The target is a DUF768 domain-containing protein from an unclassified Hyphomicrobium, possibly a single domain of it: MSTRTTKFLTDWLRWHVVGRVASAEDIPALAAKCLHDAWSEGISRYDLEGAVGSLEDCIREGLLQVKK

The starting binder is an antibody Fv: VH: QVQLVQSGAEVKKPGSSVKVSCKASGGTFGIFVVGWVRQAPGQGLEWVGSVFPVLDITNYARKFQGRVTITADKSSNIAYMELTSLRFEDTAVYYCARGGVFIDDDTDDPVYGGMFVWGQGTTVTVSS VL: QSALTQPPSASGSPGQSVTISCTGTYNDIGAYDSVSWYQQHAGKVPKLMIFEVSKRPSGVPDRFSGSKSGNTASLTVSGLQAEDEADYYCSSYDKSLKTIVFGGGTKLTVL

Residues are numbered sequentially along each chain, not by an antibody scheme. Every structure here is a prediction, and every outcome comes from scoring a modelled interface rather than from measurement.

The site is largely helical. Heavy-chain loops cover the target helix from Thr6 to Arg14 and reach a second helix around Glu61. Light-chain CDR-L2 meets target Arg14, Gly19 and Val21.

## Mutant 1

The heavy chain takes F32L, F102Y and D108P. Originally, Phe32 rests on target Glu61 and Gly62, Phe102 lies against Arg14, and Asp108 touches Thr3 and forms a salt bridge with Lys7.

This mutant is far inferior by the score, so the starting design remains the baseline. No reliable complex emerges, and the three effects cannot be separated.

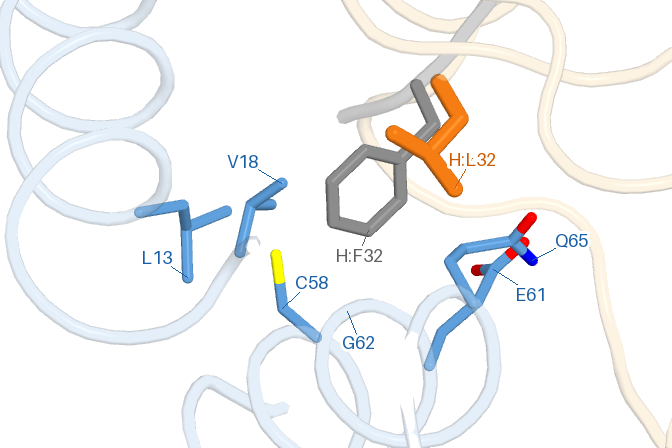
Heavy-chain F32L near target Leu13, Glu61 and Gly62, with the old side chain gray, the new one orange and target residues blue. Here and below, any dashes link polar atoms that lie close in one sampled model; the description keeps to bonds found in a majority of the models.

## Mutant 2

Heavy-chain I31N, F52T and V54Y come together. Ile31 nestles among target Thr6, Leu9, Thr10 and Leu13, while Phe52 touches Thr6 and Val54 touches Met1.

By the score, the result is far inferior, and its placement is uncertain. Putting polar asparagine into a largely hydrophobic patch is one plausible cause.

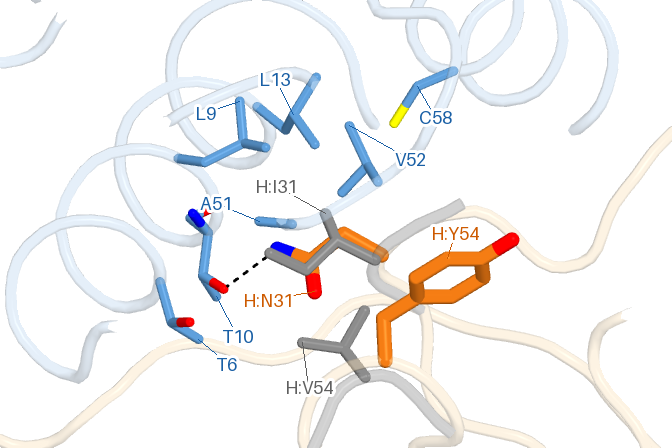
Heavy-chain I31N and V54Y, with target Thr6, Leu9, Thr10 and Leu13.

## Mutant 3

Light-chain S58Y changes a CDR-L2 serine that touches target Val21 and hydrogen-bonds to the Gly19 backbone through both its backbone and its side chain.

The mutant is superior by the score and becomes the baseline. Tyrosine keeps the backbone bond and the Val21 contact but gives up the side-chain bond. Its ring may cover the nonpolar valine better. Around target Glu61, heavy-chain Thr28 gains packing, Phe32 loses it, and Arg98 loses its salt bridge.

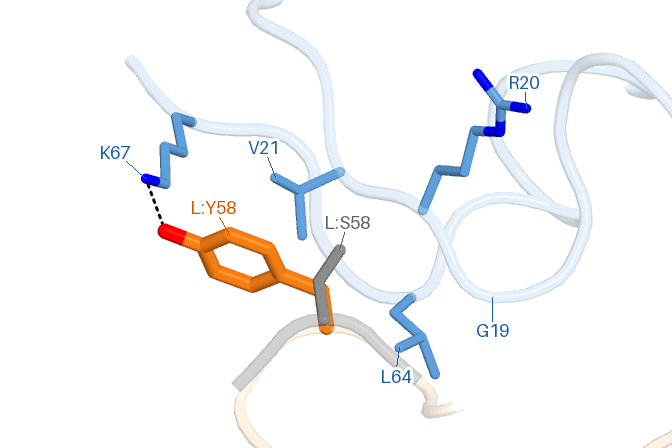
Light-chain S58Y beside target Gly19, Arg20 and Val21.

## Mutant 4

G100Y, F102I and I103W all fall in heavy-chain CDR-H3. Gly100 has no consistent contact, Phe102 lies against target Arg14, and Ile103 against Lys7.

Superior by the score, all three carry forward. Tyr100 now packs against target Arg14 and Val18, Ile102 holds on to Arg14, and Trp103 covers Thr6 and Lys7 while hydrogen-bonding to Thr10. Light-chain Glu52 loses its packing against Arg14 but keeps their salt bridge. The new rings probably fill unused space along the helix, though no mutation can be credited alone.

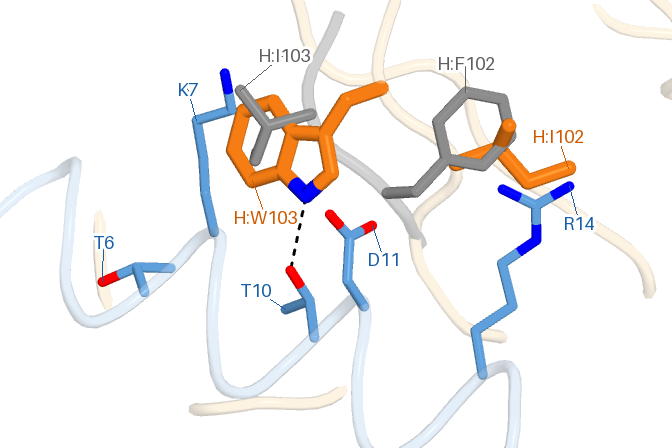
Heavy-chain I103W and F102I along target Thr6, Lys7, Thr10 and Arg14.

## Mutant 5

Heavy-chain G27T joins light-chain S34Y and K55N. Gly27 in CDR-H1 grazes target Glu61, Ser34 in CDR-L1 has no regular partner, and Lys55 in CDR-L2 sits near the similarly charged target Arg14.

The combination proves superior by the score and is the new baseline. Thr27 hydrogen-bonds to Glu61 through backbone and side chain, Tyr34 brushes Arg14, and Asn55 makes no lasting contact. Added hydrogen bonding and relief of charge repulsion could each contribute, apparently outweighing the lost salt bridge between heavy-chain Asp108 and target Lys7.

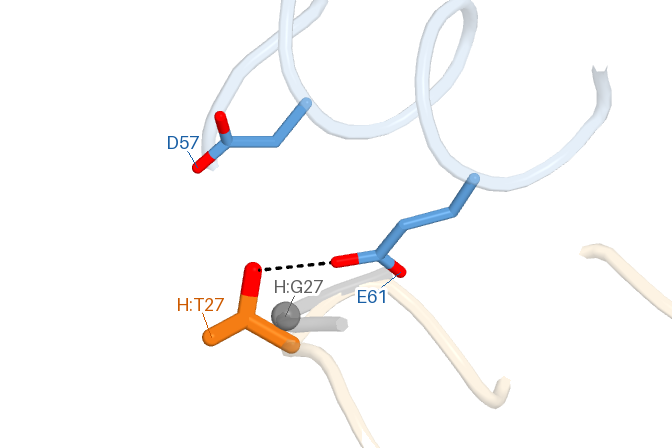
Heavy-chain G27T next to target Asp57 and Glu61.

## Mutant 6

Heavy-chain V54Y and V101W accompany light-chain E52Y. The valines touch target Met1 and Thr10 respectively, and Glu52 pairs with target Arg14.

The score rates this mutant far inferior, and no dependable arrangement is predicted. The large rings may crowd the interface, and tyrosine cannot replace the glutamate's charge.

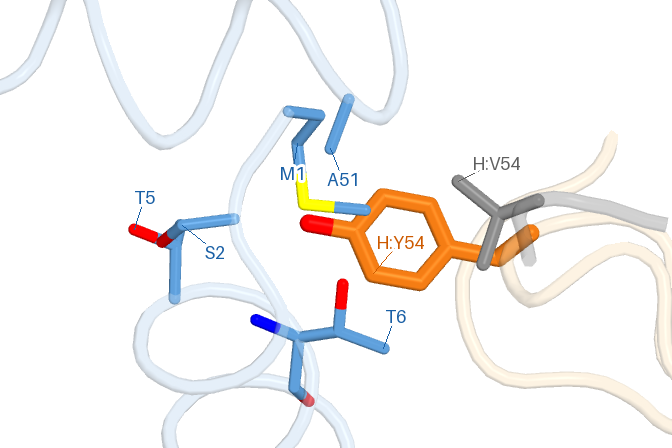
Heavy-chain V54Y laid onto the earlier design's pose, near target Met1, Thr6 and Ala51.

## Mutant 7

Light-chain L97E puts a charge on a CDR-L3 position that has no sustained contact with the target.

The score is essentially unchanged, and the baseline stays. Glutamate finds no partner either, which likely explains the indifference.

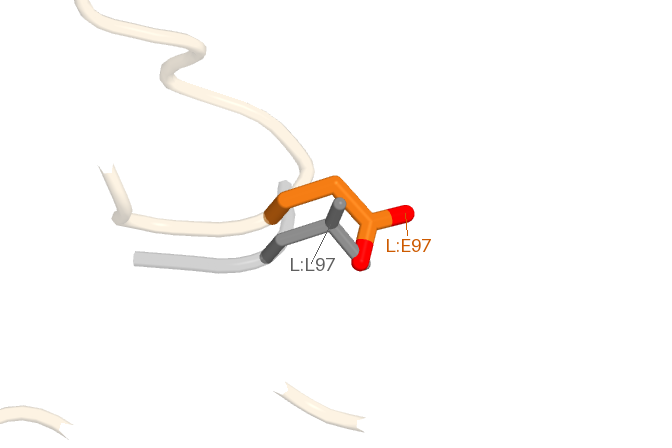
Light-chain L97E, with no target residue close enough to draw.

## Mutant 8

Heavy-chain F32L and I102L come with light-chain Y58N. In the baseline, Phe32 rests on target Leu13 and Gly62, Ile102 touches Arg14, and Tyr58 engages Gly19 and Val21.

This set is far inferior by the score. Leu32 shifts to target Glu61, and heavy-chain Thr27 loses its hydrogen bonds there. Leu102 retains Arg14, while Asn58 adds a side-chain bond to Gly19 and contact with target Arg20. Disturbance of CDR-H1 or loss of the tyrosine ring may outweigh these additions.

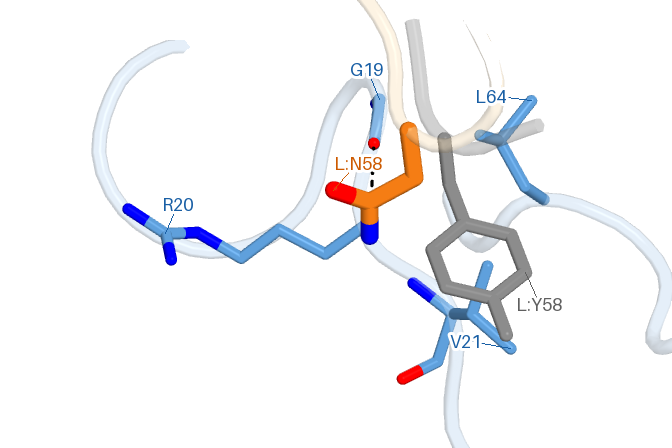
Light-chain Y58N with target Gly19, Arg20 and Val21.

## Mutant 9

Light-chain Y58N now accompanies heavy-chain V54K and I102V. Beforehand, Tyr58 meets target Gly19 and Val21, Val54 meets Met1, and Ile102 meets Arg14.

By the score, the mutant is far inferior to the baseline. All those contacts survive, Lys54 adds a hydrogen bond to the target Ala51 backbone, and Asn58 reaches Arg20. However, heavy-chain Thr28 stops packing against target Asp57, Cys58 and Glu61. That loss may matter, but the contacts give no clear explanation.

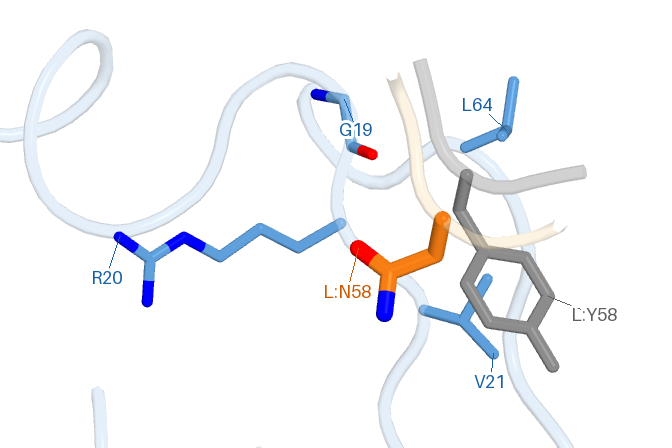
Light-chain Y58N near target Gly19, Val21 and Leu64.

## Mutant 10

Heavy-chain V54P alone replaces the CDR-H2 valine lying against target Met1.

Proline is inferior by the score. It still touches Met1, while heavy-chain Leu55 gains target Thr3 and Thr28 loses Asp57. Its constrained backbone may subtly reshape the loop.

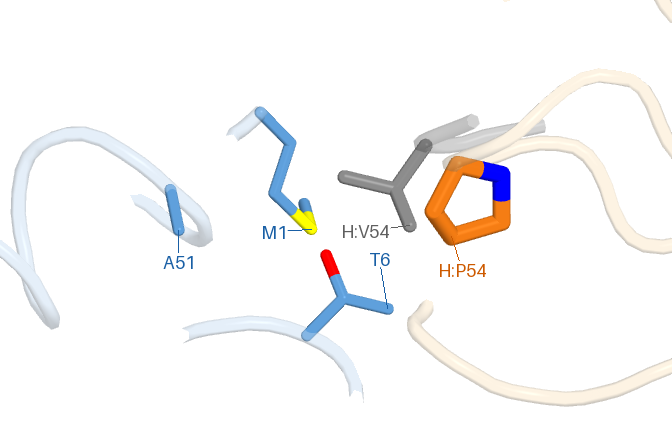
Heavy-chain V54P beside target Met1, Thr6 and Ala51.

## Mutant 11

Heavy-chain W103L is combined with light-chain E52Q and P57T. Trp103 lies on target Lys7 and bonds to Thr10, Glu52 pairs with Arg14, and Pro57 skims Gly19 and Leu64.

The outcome is far inferior by the score. Leu103 touches Thr6 and Lys7 but lacks the Thr10 hydrogen bond, and neutral Gln52 only grazes Arg14. These polar losses probably count for more than Thr57's firmer contact with Leu64 or the restored salt bridge from heavy-chain Asp108 to target Lys7.

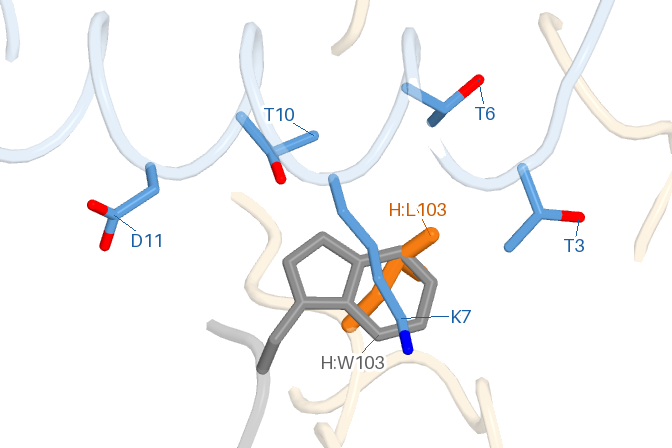
Heavy-chain W103L with target Thr6, Lys7 and Thr10.

## Mutant 12

Heavy-chain F32V replaces the CDR-H1 ring that rests on target Leu13 and Gly62.

The score marks it inferior. Valine makes no stable contact, and neighbouring heavy-chain Ile31 trades target Leu9 and Thr10 for Cys58. The ring thus seems both to reach the target and to position its neighbour.

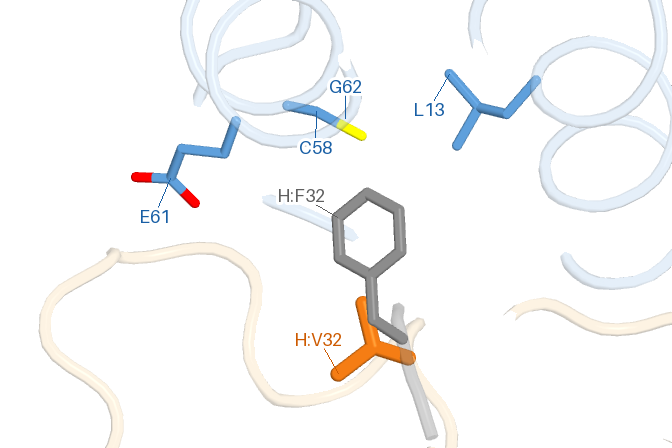
Heavy-chain F32V near target Leu13, Cys58 and Gly62.

## Mutant 13

Heavy-chain V101F changes the CDR-H3 valine that sits against target Thr10.

This single mutation is far inferior by the score. Although larger, phenylalanine scarcely contacts Thr10, while heavy-chain Trp103 picks up target Thr3. The ring probably does not fit the space that valine occupies.

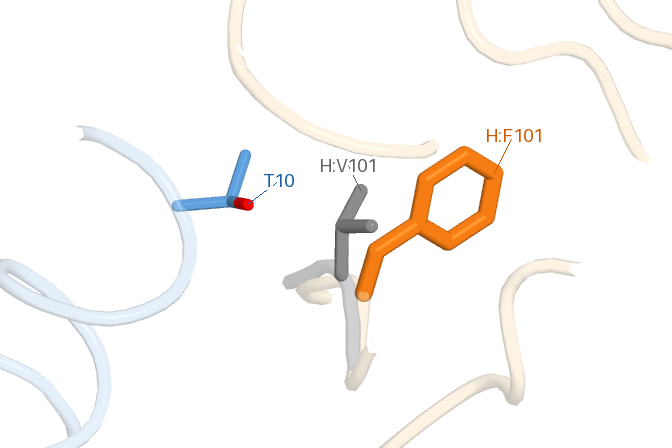
Heavy-chain V101F beside target Thr10.

## Mutant 14

Light-chain I100T alters a CDR-L3 residue with no persistent target contact.

Mutant and baseline are about level by the score, so the baseline is kept. Threonine also stays clear of the target, consistent with a position outside the interface.

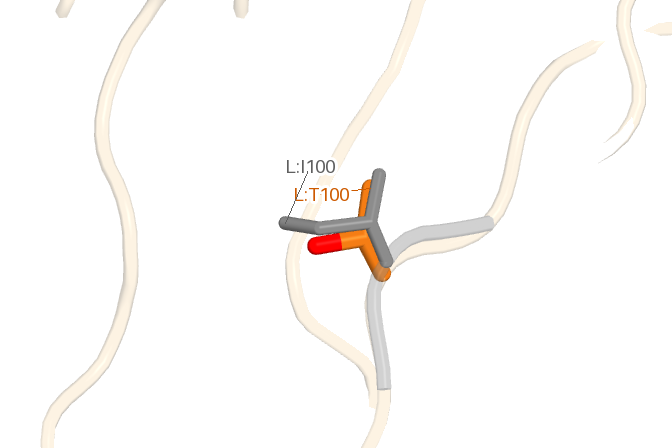
Light-chain I100T, with no target residue within drawing range.

## Mutant 15

Heavy-chain Y100P and V101P join light-chain Y58S. Tyr100 covers target Arg14 and Val18, Val101 touches Thr10, and Tyr58 meets Gly19 and Val21.

Far inferior by the score, this mutant has no trustworthy docked structure. Consecutive prolines may distort CDR-H3, and the serine reverses the gain of mutant 3.

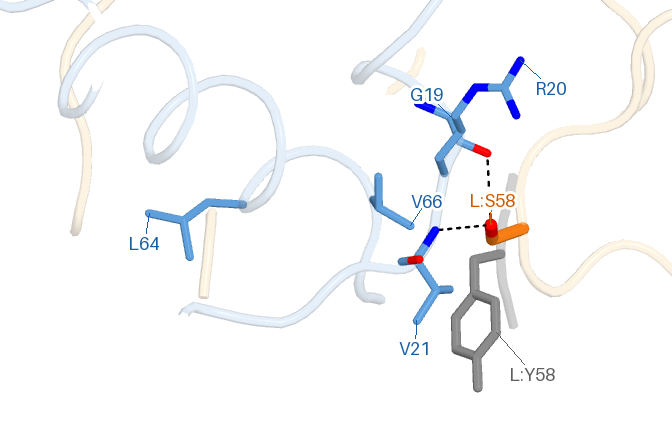
Light-chain Y58S near target Gly19, Arg20 and Val21.

## Mutant 16

The heavy chain receives F32V, F52S and I102L. Phe32 contacts target Leu13 and Gly62, Phe52 contacts Thr6 and Thr10, and Ile102 contacts Arg14.

The mutant comes out far inferior by the score, and the prediction does not settle on a complex. F32V is already unfavorable alone, and removing a second ring plausibly strips away more packing.

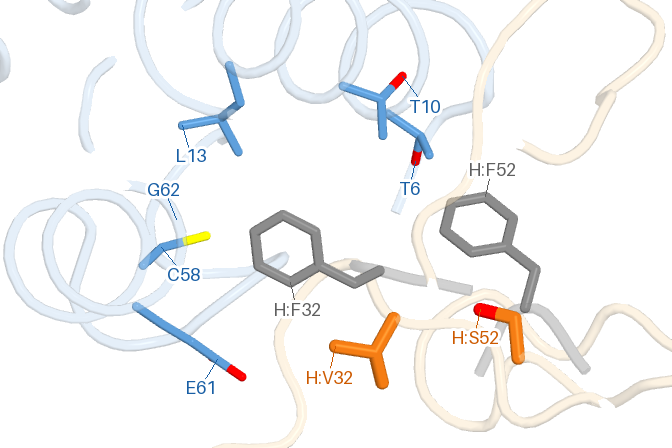
Heavy-chain F32V and F52S with target Thr6, Thr10, Leu13 and Gly62.

## The final design

The best design is mutant 5: VH: QVQLVQSGAEVKKPGSSVKVSCKASGTTFGIFVVGWVRQAPGQGLEWVGSVFPVLDITNYARKFQGRVTITADKSSNIAYMELTSLRFEDTAVYYCARGYVIWDDDTDDPVYGGMFVWGQGTTVTVSS VL: QSALTQPPSASGSPGQSVTISCTGTYNDIGAYDYVSWYQQHAGKVPKLMIFEVSNRPYGVPDRFSGSKSGNTASLTVSGLQAEDEADYYCSSYDKSLKTIVFGGGTKLTVL

It carries heavy-chain G27T, G100Y, F102I and I103W, with light-chain S34Y, K55N and S58Y. It is far superior to the start by the score, and its interface is predicted with confidence.

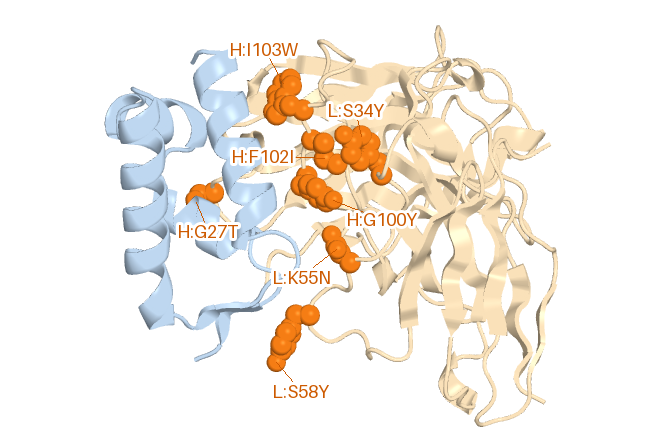
The final complex, with the target pale blue, the binder pale orange and side chains that differ from the start as orange spheres.

## What this target wants

Along the target's Thr6 to Arg14 helix, the predictions favor closely fitted hydrophobic side chains: heavy-chain Ile31, Phe32 and Phe52, a compact Val101, and Trp103, which also hydrogen-bonds to target Thr10. Single mutations show that size matters in both directions, since shrinking Phe32 and enlarging Val101 each make the design inferior.

At target Glu61, the favored design offers hydrogen-bond donors from heavy-chain Thr27, Thr28 and Arg98. At target Arg14, it combines packing from heavy-chain Tyr100 and Ile102 with an acidic light-chain Glu52 and a neutral light-chain residue 55, although the evidence comes from grouped mutations. Near target Val18 to Val21, it places aromatic rings: heavy-chain Phe116 and light-chain Phe51 and Tyr58, of which only the last is tested by mutation.

The predictions argue against proline at heavy-chain position 54 and, less directly, against prolines at heavy-chain 100 and 101, a polar residue at heavy-chain 31, or removing the acid beside target Arg14. The CDR-L3 mutations tried make little difference, and extra contacts alone do not guarantee better predicted binding.